# Covering a Helix and Extending a Sheet: Designing a Binder for a YolD-like Protein

The target is a YolD-like protein from Paenibacillus, and the binder is a small protein of three helices and two strands.

Target sequence: MDNAHLDLIEQQAHQVSLNFRNRYRRPKPNLDQSDRDRIVDVLVESLGLHCTVHLRLYHEFEDCVVIGVIDKINPYTRLFLVDGEWFNIEDVIKATIET

Starting binder sequence: SAEKAKAERLLKELEDYVAKAFAGDATVSDWQPVYKTAEELIELNAKKAIGALKKLRKLAEKLEKLFIAANTVLIIENGKRTRVPKNQ

Here is the predicted structure of the unmutated complex.
């Protein structure tokens, strides 16, 4: 019956989607503790000195950069606040101070 | 069946258009061929399972979002999101 053929076409379409997602998934960088400590130092410096930072965030499929001043850091939730939005410290893969 | 063969050919065409977009064809800035191919797949099967076929259009939308994400940098600044091309 034609429903079985439609199920197969949908499965093939789903597989196409998975193939492209897998091909273009960004690998998560392997940060050591030194890298993580440097990132935290930049966040704390921005919090204290109100300097603008550029934060590159890990996402599976997006290259995302946050630019601004760290307004708050919550050490219990591991979140930081920039321009009214909370971000996860663990997602930061590179942090630089704007000069 | 002939209907199945046509559907498989159209799905391959959709995949080929998406692959061309990711390969950086400089003369193609429009996602229209992907949506046109997806609509043809929907029409091919409209009489049999319209709800299931709308999933093929959503596939094209999902792949376009993946393409956009792969070729842009999302800048979050001043509470705004803007996208800039990775290659300039």

The site poses two chemical problems at once. One part is a target helix whose exposed face mixes greasy residues (Leu6, Ile9, Val16, Phe20) with polar and charged ones (Asp2, His5, Gln12, Arg23). The other is a strand edge, Asp63 to Ile67, with free backbone positions and acidic neighbors, Glu62 and Glu85. A binder must bury the first without stranding its charges, and pair with the second.

The starting design laid its helices 1 and 3 along the target helix. Its Leu74 and Ile76 paired backbone to backbone with the target strand, while Arg81 and Arg83 formed salt bridges with target Glu85 and Glu62.

Structures and outcomes alike were computed, the outcomes by comparing how a structure prediction model scored each interface; nothing was measured. Each step's edits were made on the template, the best design so far.

## Step 1: glutamate 8 to serine, isoleucine 75 to leucine

Serine at 8 and leucine at 75 together were predicted to compromise affinity for the target, so the template stayed. Glu8, on helix 1, had only grazed target Gln12; Ile75, on strand 1, had rested against Val65. The variant's complex was not predicted confidently, so its new contacts cannot be read. Leucine is as greasy as isoleucine, so lost hydrophobicity probably does not explain the result at 75.

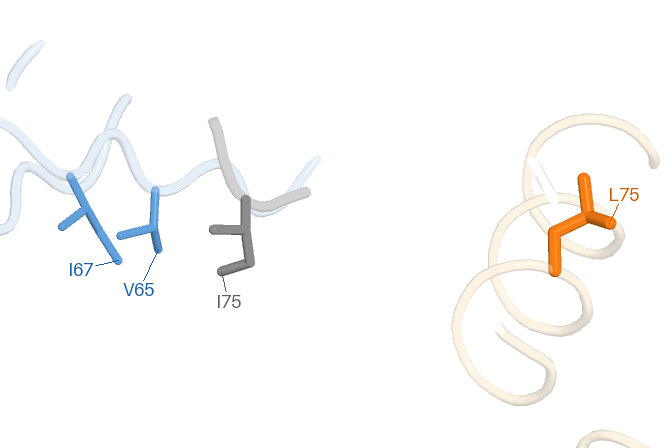
Isoleucine 75 (gray) to leucine (orange), laid onto the earlier pose, near target Val65 and Ile67 (blue). In every panel, a dashed line is a polar contact in that particular model; the text follows the consensus of the predictions, so the two can differ.

## Step 2: alanine 52 to serine, alanine 69 to serine, glycine 79 to tryptophan

The thing to know about this trio is that it was predicted to weaken the interaction with the target; the template was kept. On helix 3, Ala52 had brushed Glu10 and Ala69 had packed against Glu62. Gly79, in the loop between the strands, had lain near Asp83. Again the model gave no trustworthy placement. Tryptophan is far larger than glycine, so crowding in the loop may have contributed.

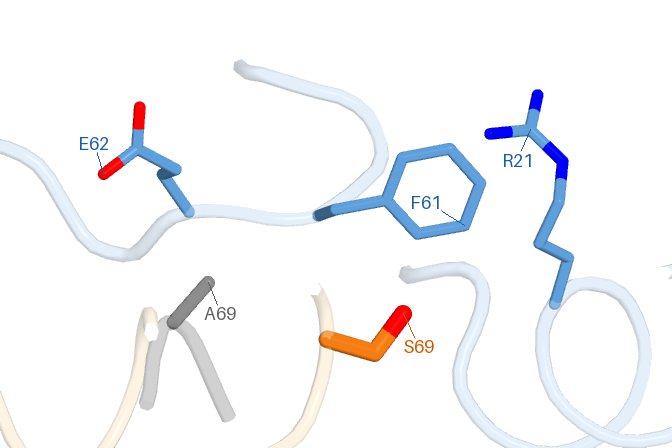
Alanine 69 to serine, laid onto the earlier pose, near target Arg21, Phe61 and Glu62.

## Step 3: valine 73 to lysine, arginine 81 to asparagine, lysine 86 to arginine

Quick pass on lysine 73, asparagine 81 and arginine 86: predicted to hurt binding, and not carried forward. Val73 had packed on target Asp63 and Val65, Arg81 had formed a salt bridge with Glu85, and Lys86 had rested on Asp63. The variant's pose was too uncertain to show what replaced them. Asparagine carries no charge, so it could not have kept the salt bridge, a likely part of the loss.

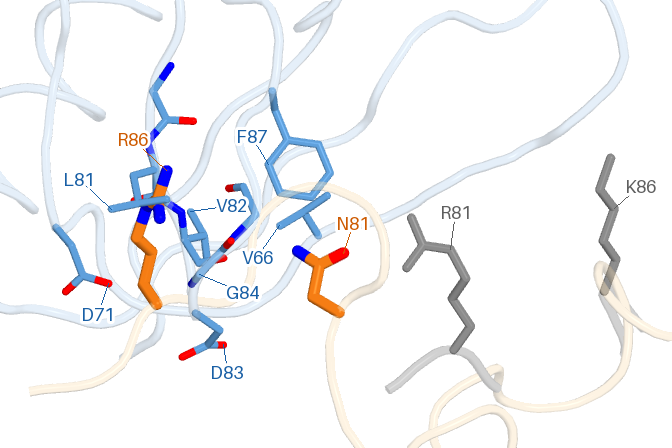
Arginine 81 to asparagine and lysine 86 to arginine, laid onto the earlier pose, near target residues including Asp63's neighboring strand partner Val66, Asp83 and Glu85.

## Step 4: leucine 66 to tyrosine, leucine 74 to phenylalanine, glycine 79 to isoleucine

Engineered into the template, these three edits were predicted to loosen binding to the target, and the template stood. Leu66, on helix 3, had covered target Phe20, Arg21 and Phe61. Leu74 had packed on Glu62 and Cys64 while its backbone paired with Asp63 and Val65. Gly79 had only skimmed Asp83. No reliable pose emerged. All three replacements are bulkier, so a lack of room is one plausible reading.

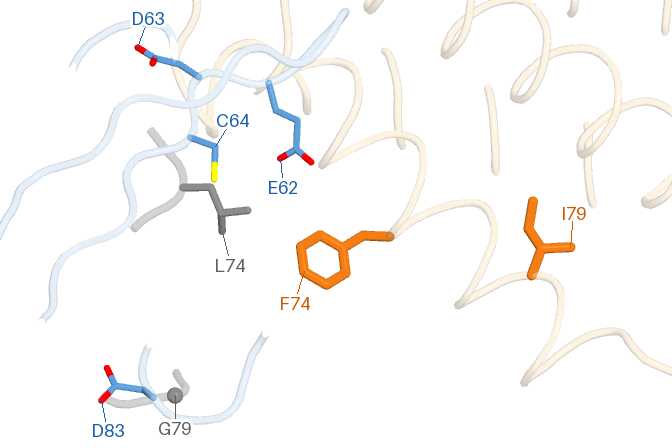
Leucine 74 to phenylalanine and glycine 79 to isoleucine, laid onto the earlier pose, near target Glu62, Asp63, Cys64 and Asp83.

## Step 5: tyrosine 17 to phenylalanine, glutamate 77 to glutamine

With phenylalanine at 17 and glutamine at 77, the binder was predicted to rank above the template, and both edits were carried forward. Tyr17, on helix 1, had made no lasting contact; Phe17 packed on target Val16 and Phe20. Residue 77, on strand 1, stayed against Ile67. Leu11 moved from Gln12 and Ala13 to His5 and Ile9, Leu56 reached Ile9, and Glu15 let go of Val16. Losing tyrosine's hydroxyl may suit position 17's greasy neighbors, but the two edits were not separated.

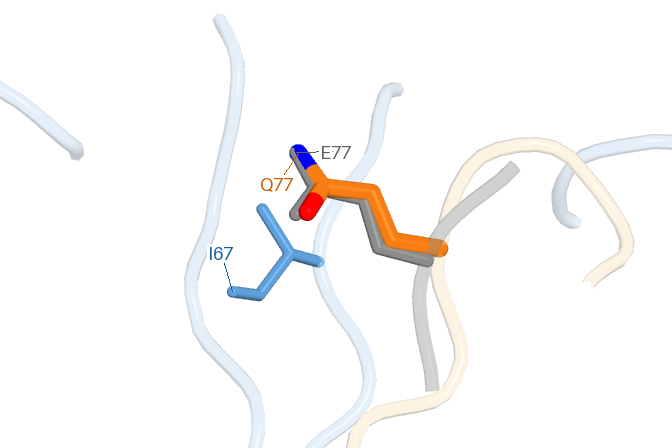
Glutamate 77 to glutamine, near target Ile67.

## Step 6: alanine 21 to aspartate, glutamine 77 to asparagine

When aspartate 21 and asparagine 77 were applied, contact with the target was predicted to persist essentially unchanged, so the template remained. Ala21, at the end of helix 1, had packed on target Phe20; Asp21 did too, and added a salt bridge with Arg23. Asn77 still touched Ile67. Elsewhere, Ala49 met Leu6, but binder Lys86 came close to target Arg26. That meeting of like charges may have offset the new salt bridge.

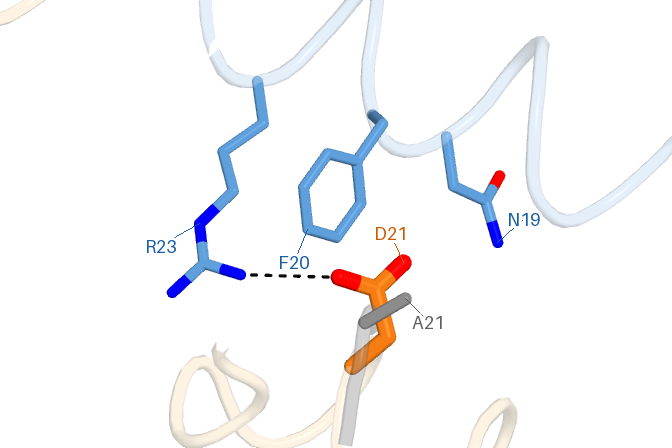
Alanine 21 to aspartate, near target Asn19, Phe20 and Arg23.

## Step 7: tyrosine 35 to phenylalanine, isoleucine 75 to tyrosine, glutamine 77 to arginine

Phenylalanine 35, tyrosine 75 and arginine 77 were together predicted to spare affinity for the target, leaving the template in place. Residue 35, on helix 2, made no steady contact either way. Ile75 had skimmed target Val65 and Ile67; Tyr75 packed on both. Arg77 kept Ile67 and gained a salt bridge with Glu98. Leu11 swapped His5 for Gln12 and Ala13, and Val18 reached Phe20. The contacts do not explain why these additions brought no predicted gain.

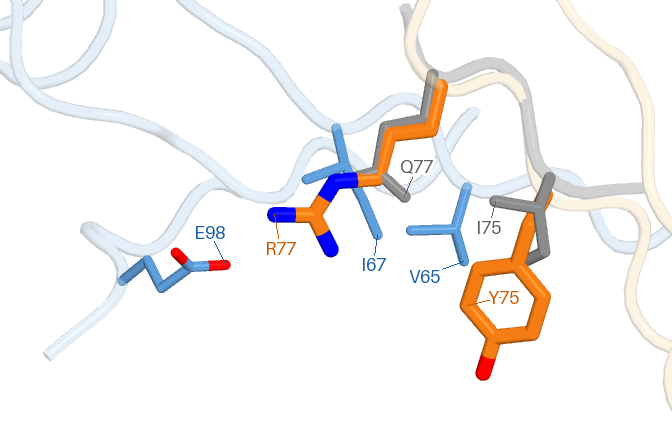
Isoleucine 75 to tyrosine and glutamine 77 to arginine, near target Val65, Ile67 and Glu98.

## Step 8: alanine 52 to isoleucine, alanine 69 to leucine, valine 73 to isoleucine

The thing to know about this set is that it was predicted to weaken the interaction with the target severely; the template was retained. Ala52 had lightly touched Leu6, Ile9 and Glu10, and Ala69 had done the same with Phe61 and Glu62. Val73 had packed on Asp63 and Val65. The new complex could not be placed with confidence. Every edit added greasy bulk, so crowding at one or more positions is possible.

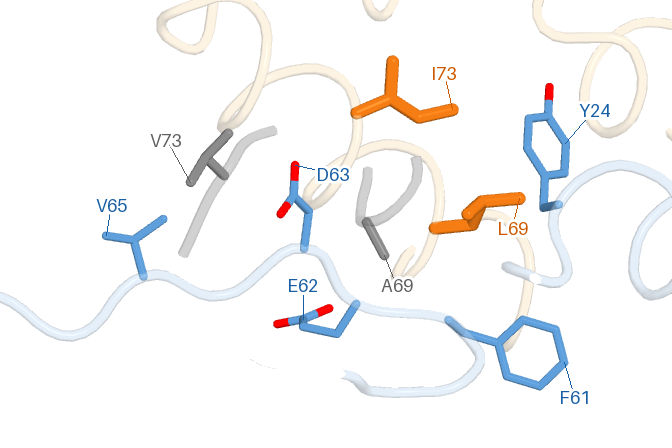
Alanine 69 to leucine and valine 73 to isoleucine, laid onto the earlier pose, near target Tyr24, Phe61, Glu62, Asp63 and Val65.

## Step 9: glutamate 3 to arginine, asparagine 78 to serine, lysine 86 to methionine

Quick pass on arginine 3, serine 78 and methionine 86: predicted to hurt binding, so the template held. Glu3's side chain had hydrogen-bonded to the backbone of target Met1; Arg3 merely brushed that residue. Ser78 preserved its own backbone's hydrogen bond to Asp83. Lys86 had packed on Asp63 and paired with its charge, whereas Met86 only skimmed Asp63 and Arg26. Val73 also lost Val65, and Leu74 lost Glu62. Uncharged methionine cannot form a salt bridge, which may account for some of the decline.

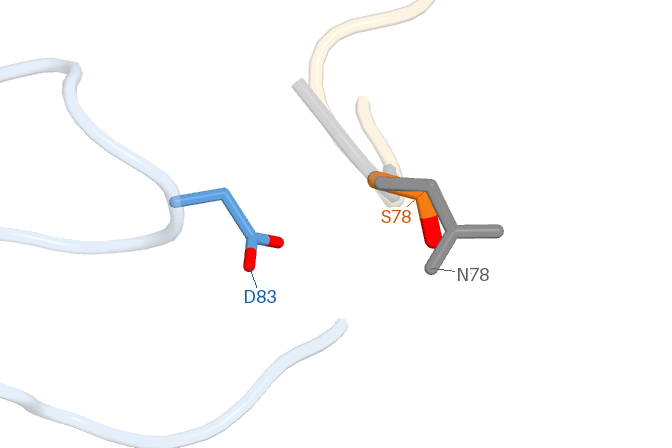
Asparagine 78 to serine, near target Asp83.

## Step 10: leucine 11 to isoleucine, leucine 56 to histidine

Engineered into the template, isoleucine 11 and histidine 56 were predicted to loosen binding to the target, and neither was kept. Leu11, on helix 1, had packed on target His5, Leu8 and Ile9; Ile11 held nothing steadily. His56, on helix 3, still met Ile9. The whole pose shifted, and Leu74 lost Glu62. Histidine is more polar than leucine, so it may be a poorer partner for Ile9.

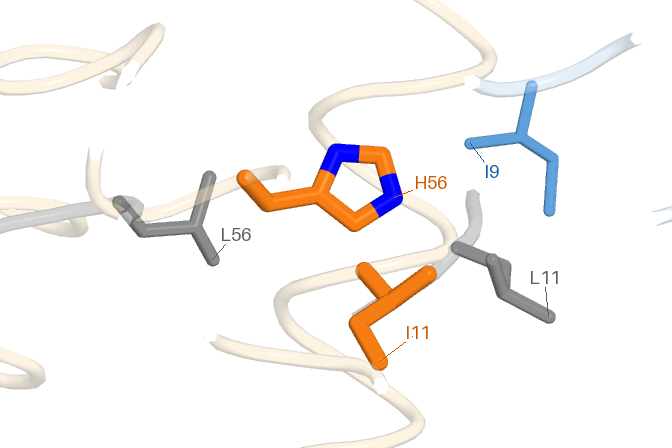
Leucine 11 to isoleucine and leucine 56 to histidine, with the old binder laid onto the new pose, near target Ile9.

## Step 11: leucine 11 to glycine, alanine 21 to glutamate, valine 73 to threonine

With glycine 11, glutamate 21 and threonine 73, the binder was predicted to rank below the template, which stayed. Gly11 only grazed Gln12, giving up His5, Leu8 and Ile9. Glu21 kept Phe20 and formed a salt bridge with Arg23; Thr73 kept Asp63 and Val65 and added a hydrogen bond to Asp63. With no side chain, glycine could not cover the greasy patch, a loss the new polar contacts perhaps failed to repay.

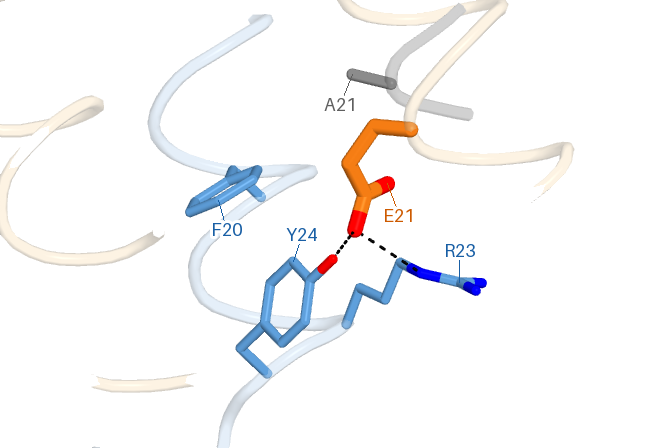
Alanine 21 to glutamate, with the old binder laid onto the new pose, near target Phe20, Arg23 and Tyr24.

## Step 12: glutamate 3 to glutamine, leucine 56 to isoleucine, phenylalanine 67 to tryptophan

When glutamine 3, isoleucine 56 and tryptophan 67 were applied, contact with the target was predicted to persist at about the same strength; the template was unchanged. Gln3 kept the hydrogen bond to Met1's backbone and packed on that residue. Ile56 held Ile9 and added Glu10. Phe67, on helix 3, had brushed Tyr24, while Trp67 packed on Phe20. Isoleucine matches leucine in size and greasiness, which may be why position 56 tolerated it.

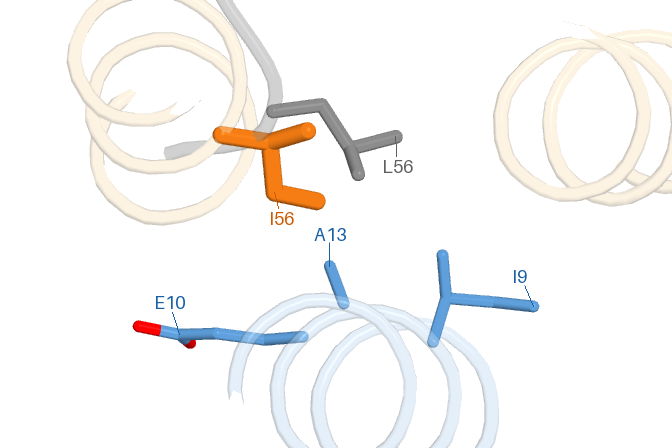
Leucine 56 to isoleucine, near target Ile9, Glu10 and Ala13.

## Step 13: glutamate 3 to isoleucine, leucine 10 to tyrosine, leucine 41 to tyrosine

Isoleucine 3, tyrosine 10 and tyrosine 41 were together predicted to compromise affinity for the target, so the template stayed. Ile3 packed on Met1 but lost the hydrogen bond. Leu10 had packed on Ile9; Tyr10 found no steady partner. On helix 2, Leu41 had packed on Met1, and Tyr41 only brushed Leu6. Leu11 lost His5 and Leu56 lost Ile9. Tyrosine is larger and more polar than leucine, and may have fitted poorly.

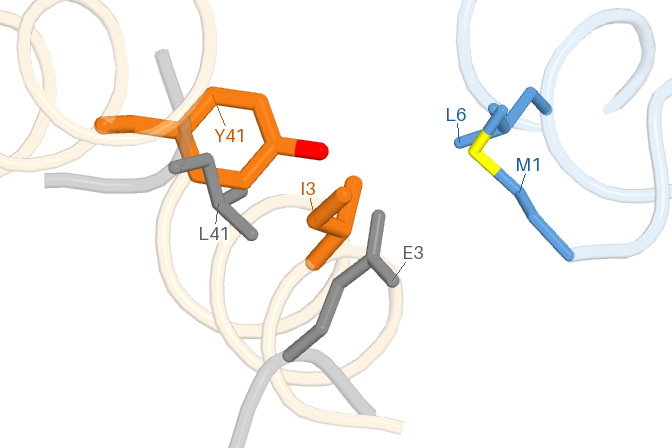
Glutamate 3 to isoleucine and leucine 41 to tyrosine, with the old binder laid onto the new pose, near target Met1 and Leu6.

## Step 14: leucine 14 to valine, alanine 69 to leucine

The thing to know about valine 14 and leucine 69 is that they were predicted to leave the interaction with the target alone; the template did not change. Leu14, on helix 1, had packed on Ile9 and Gln12, while Val14 packed on Val16. Leu69 settled firmly on Phe61 and Glu62, which alanine had only skimmed. Lys55 gained Glu10 and Leu11 lost His5. Both new side chains remained greasy, so one set of contacts may simply have replaced another.

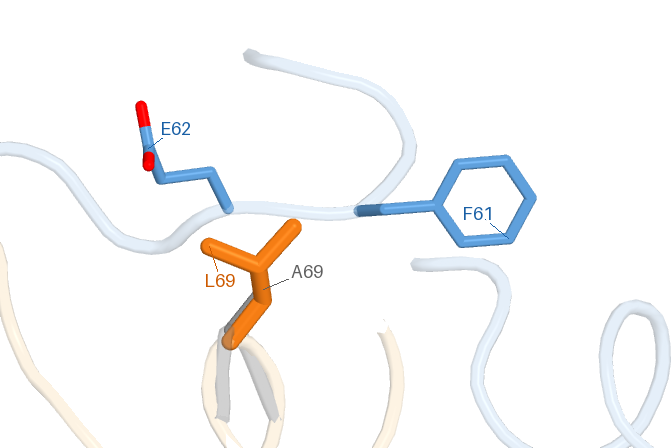
Alanine 69 to leucine, near target Phe61 and Glu62.

## Step 15: alanine 26 to proline, tryptophan 31 to methionine, alanine 46 to proline

Quick pass on proline 26, methionine 31 and proline 46: predicted to help binding by a large margin, and all three were carried forward. Ala26, at the start of helix 2, had packed on Phe20 and hydrogen-bonded to Arg23 through its backbone; Pro26 packed on Arg23 instead. Trp31 had skimmed Val16, and Met31 packed on it. Residue 46 touched nothing before or after. The pose shifted: Phe22 packed on Phe20, and Asp25 gained a salt bridge with Arg23 and a hydrogen bond to Tyr24, while Leu11 lost His5 and Ile9. The new pairing of opposite charges may have helped, but no single edit can claim the gain.

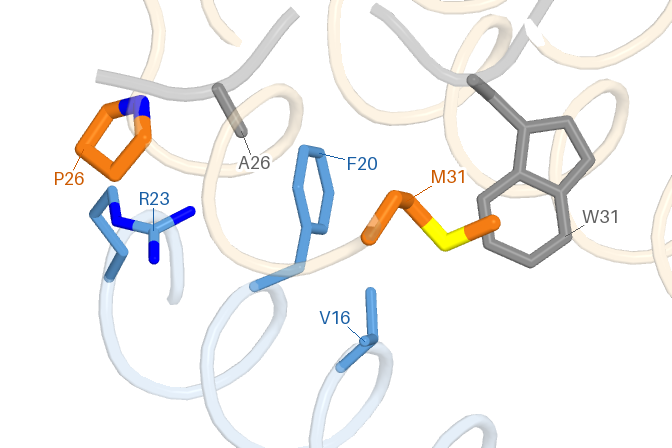
Alanine 26 to proline and tryptophan 31 to methionine, near target Val16, Phe20 and Arg23.

## Step 16: alanine 38 to valine, glutamine 77 to glutamate

Engineered into the new template, valine 38 and glutamate 77 were predicted to preserve binding to the target, and were not adopted. Ala38, on helix 2, had brushed Ile9; the larger Val38 packed on it. Glu77 kept the contact with Ile67, suggesting that this contact does not depend on the side chain's charge.

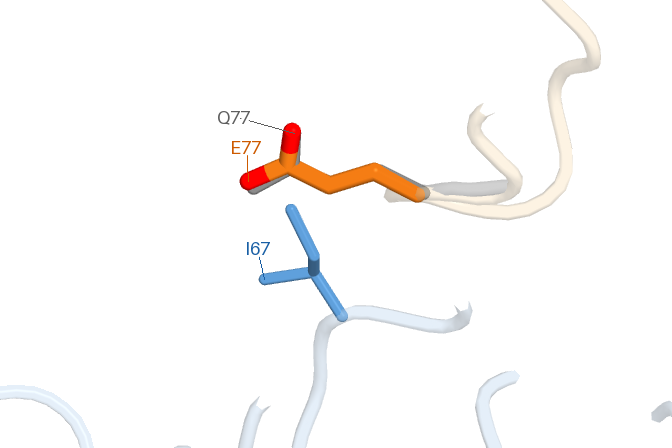
Glutamine 77 to glutamate, near target Ile67.

## Step 17: threonine 27 to isoleucine, methionine 31 to phenylalanine, threonine 37 to asparagine

With isoleucine 27, phenylalanine 31 and asparagine 37, the binder was predicted to rank alongside the template, which stayed. All three sit on helix 2. Thr27 had hydrogen-bonded to Arg23; Ile27 packed on Val16 and Phe20. Phe31 kept Val16. Asn37 kept Leu8, Ile9 and the hydrogen bond to Gln12, but lost His5. At 27, greasy contact may have made up for the lost polar one.

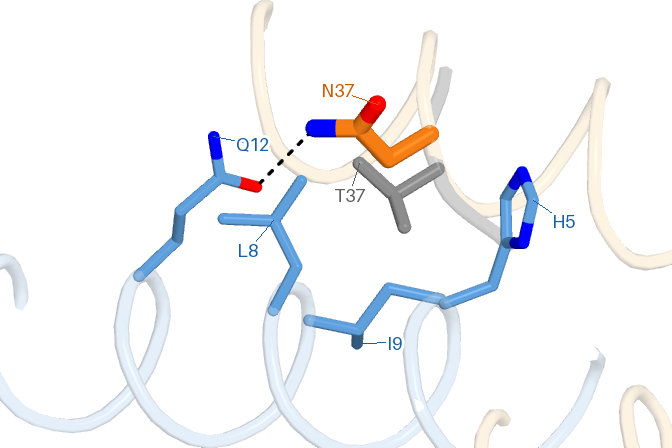
Threonine 37 to asparagine, near target His5, Leu8, Ile9 and Gln12.

## Step 18: leucine 41 to glycine, leucine 63 to lysine, alanine 70 to lysine

When glycine 41, lysine 63 and lysine 70 were applied, contact with the target was predicted to weaken greatly, and the template was kept. Leu41 had packed on Asp2, His5, Leu6 and Ile9; Gly41 just grazed His5. Lys63, on helix 3, held Ser17 and Phe20 and gained a hydrogen bond to Ser17, but sat near the like charge of Arg21. Lys70 stayed on Tyr24. Thr37 and Glu40 lost His5, and Lys48 lost its salt bridge with Asp2. Glycine's missing side chain probably uncovered much of the patch around Leu6.

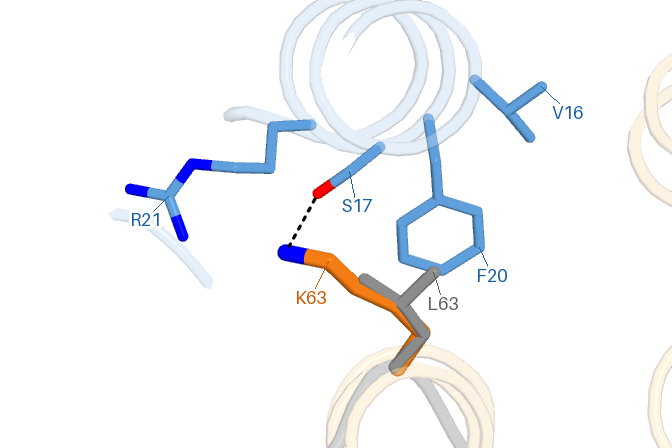
Leucine 63 to lysine, near target Val16, Ser17, Phe20 and Arg21.

## The best design

The best design was the template from Step 15, carrying phenylalanine 17, proline 26, methionine 31, proline 46 and glutamine 77. It was predicted to rank far above the starting design.

Final binder sequence: SAEKAKAERLLKELEDFVAKAFAGDPTVSDMQPVYKTAEELIELNPKKAIGALKKLRKLAEKLEKLFIAANTVLIIQNGKRTRVPKNQ

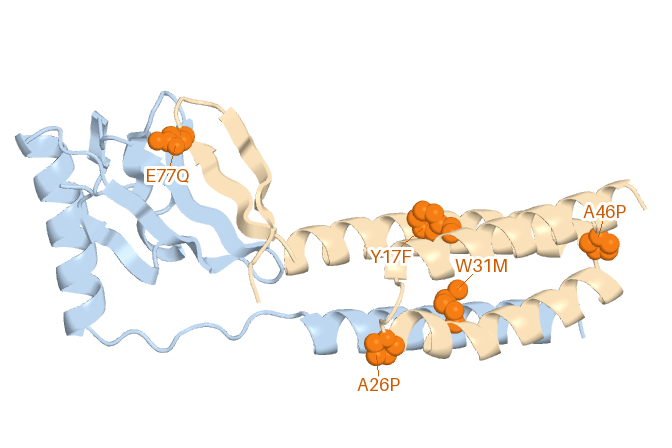
The whole final complex, with the target pale blue, the binder pale orange, and the side chains that differ from the start shown as orange spheres.

## What this target wants from a binder

The predictions favor a greasy surface over the target helix. Leu41 is its broadest contact, reaching Asp2, His5, Leu6 and Ile9; tyrosine and glycine there both appeared in losing sets. Leu56, Leu59, Leu63 and Leu66 continue the cover toward Phe20. Position 56 accepted isoleucine, while histidine came with a loss. Position 31 can hold methionine or phenylalanine against Val16.

Around that core, charges should be matched: Asp25 with Arg23, Lys48 with Asp2, Arg81 with Glu85 and Arg83 with Glu62. An added salt bridge is no guarantee, since acids at 21 paired with Arg23 without any predicted gain.

At the strand edge, Leu74 and Ile76 supply the backbone pairing. Valine looks the safest choice at 73, where lysine, isoleucine and threonine all came with losses, and glycine at 79, where tryptophan and isoleucine did. Position 77 is permissive.

What to avoid is bulk in the strand loop, gaps over the helix, and positive charge near Arg21 or Arg26. Most of these edits were tried in groups, so these are leanings to test one at a time, not settled rules.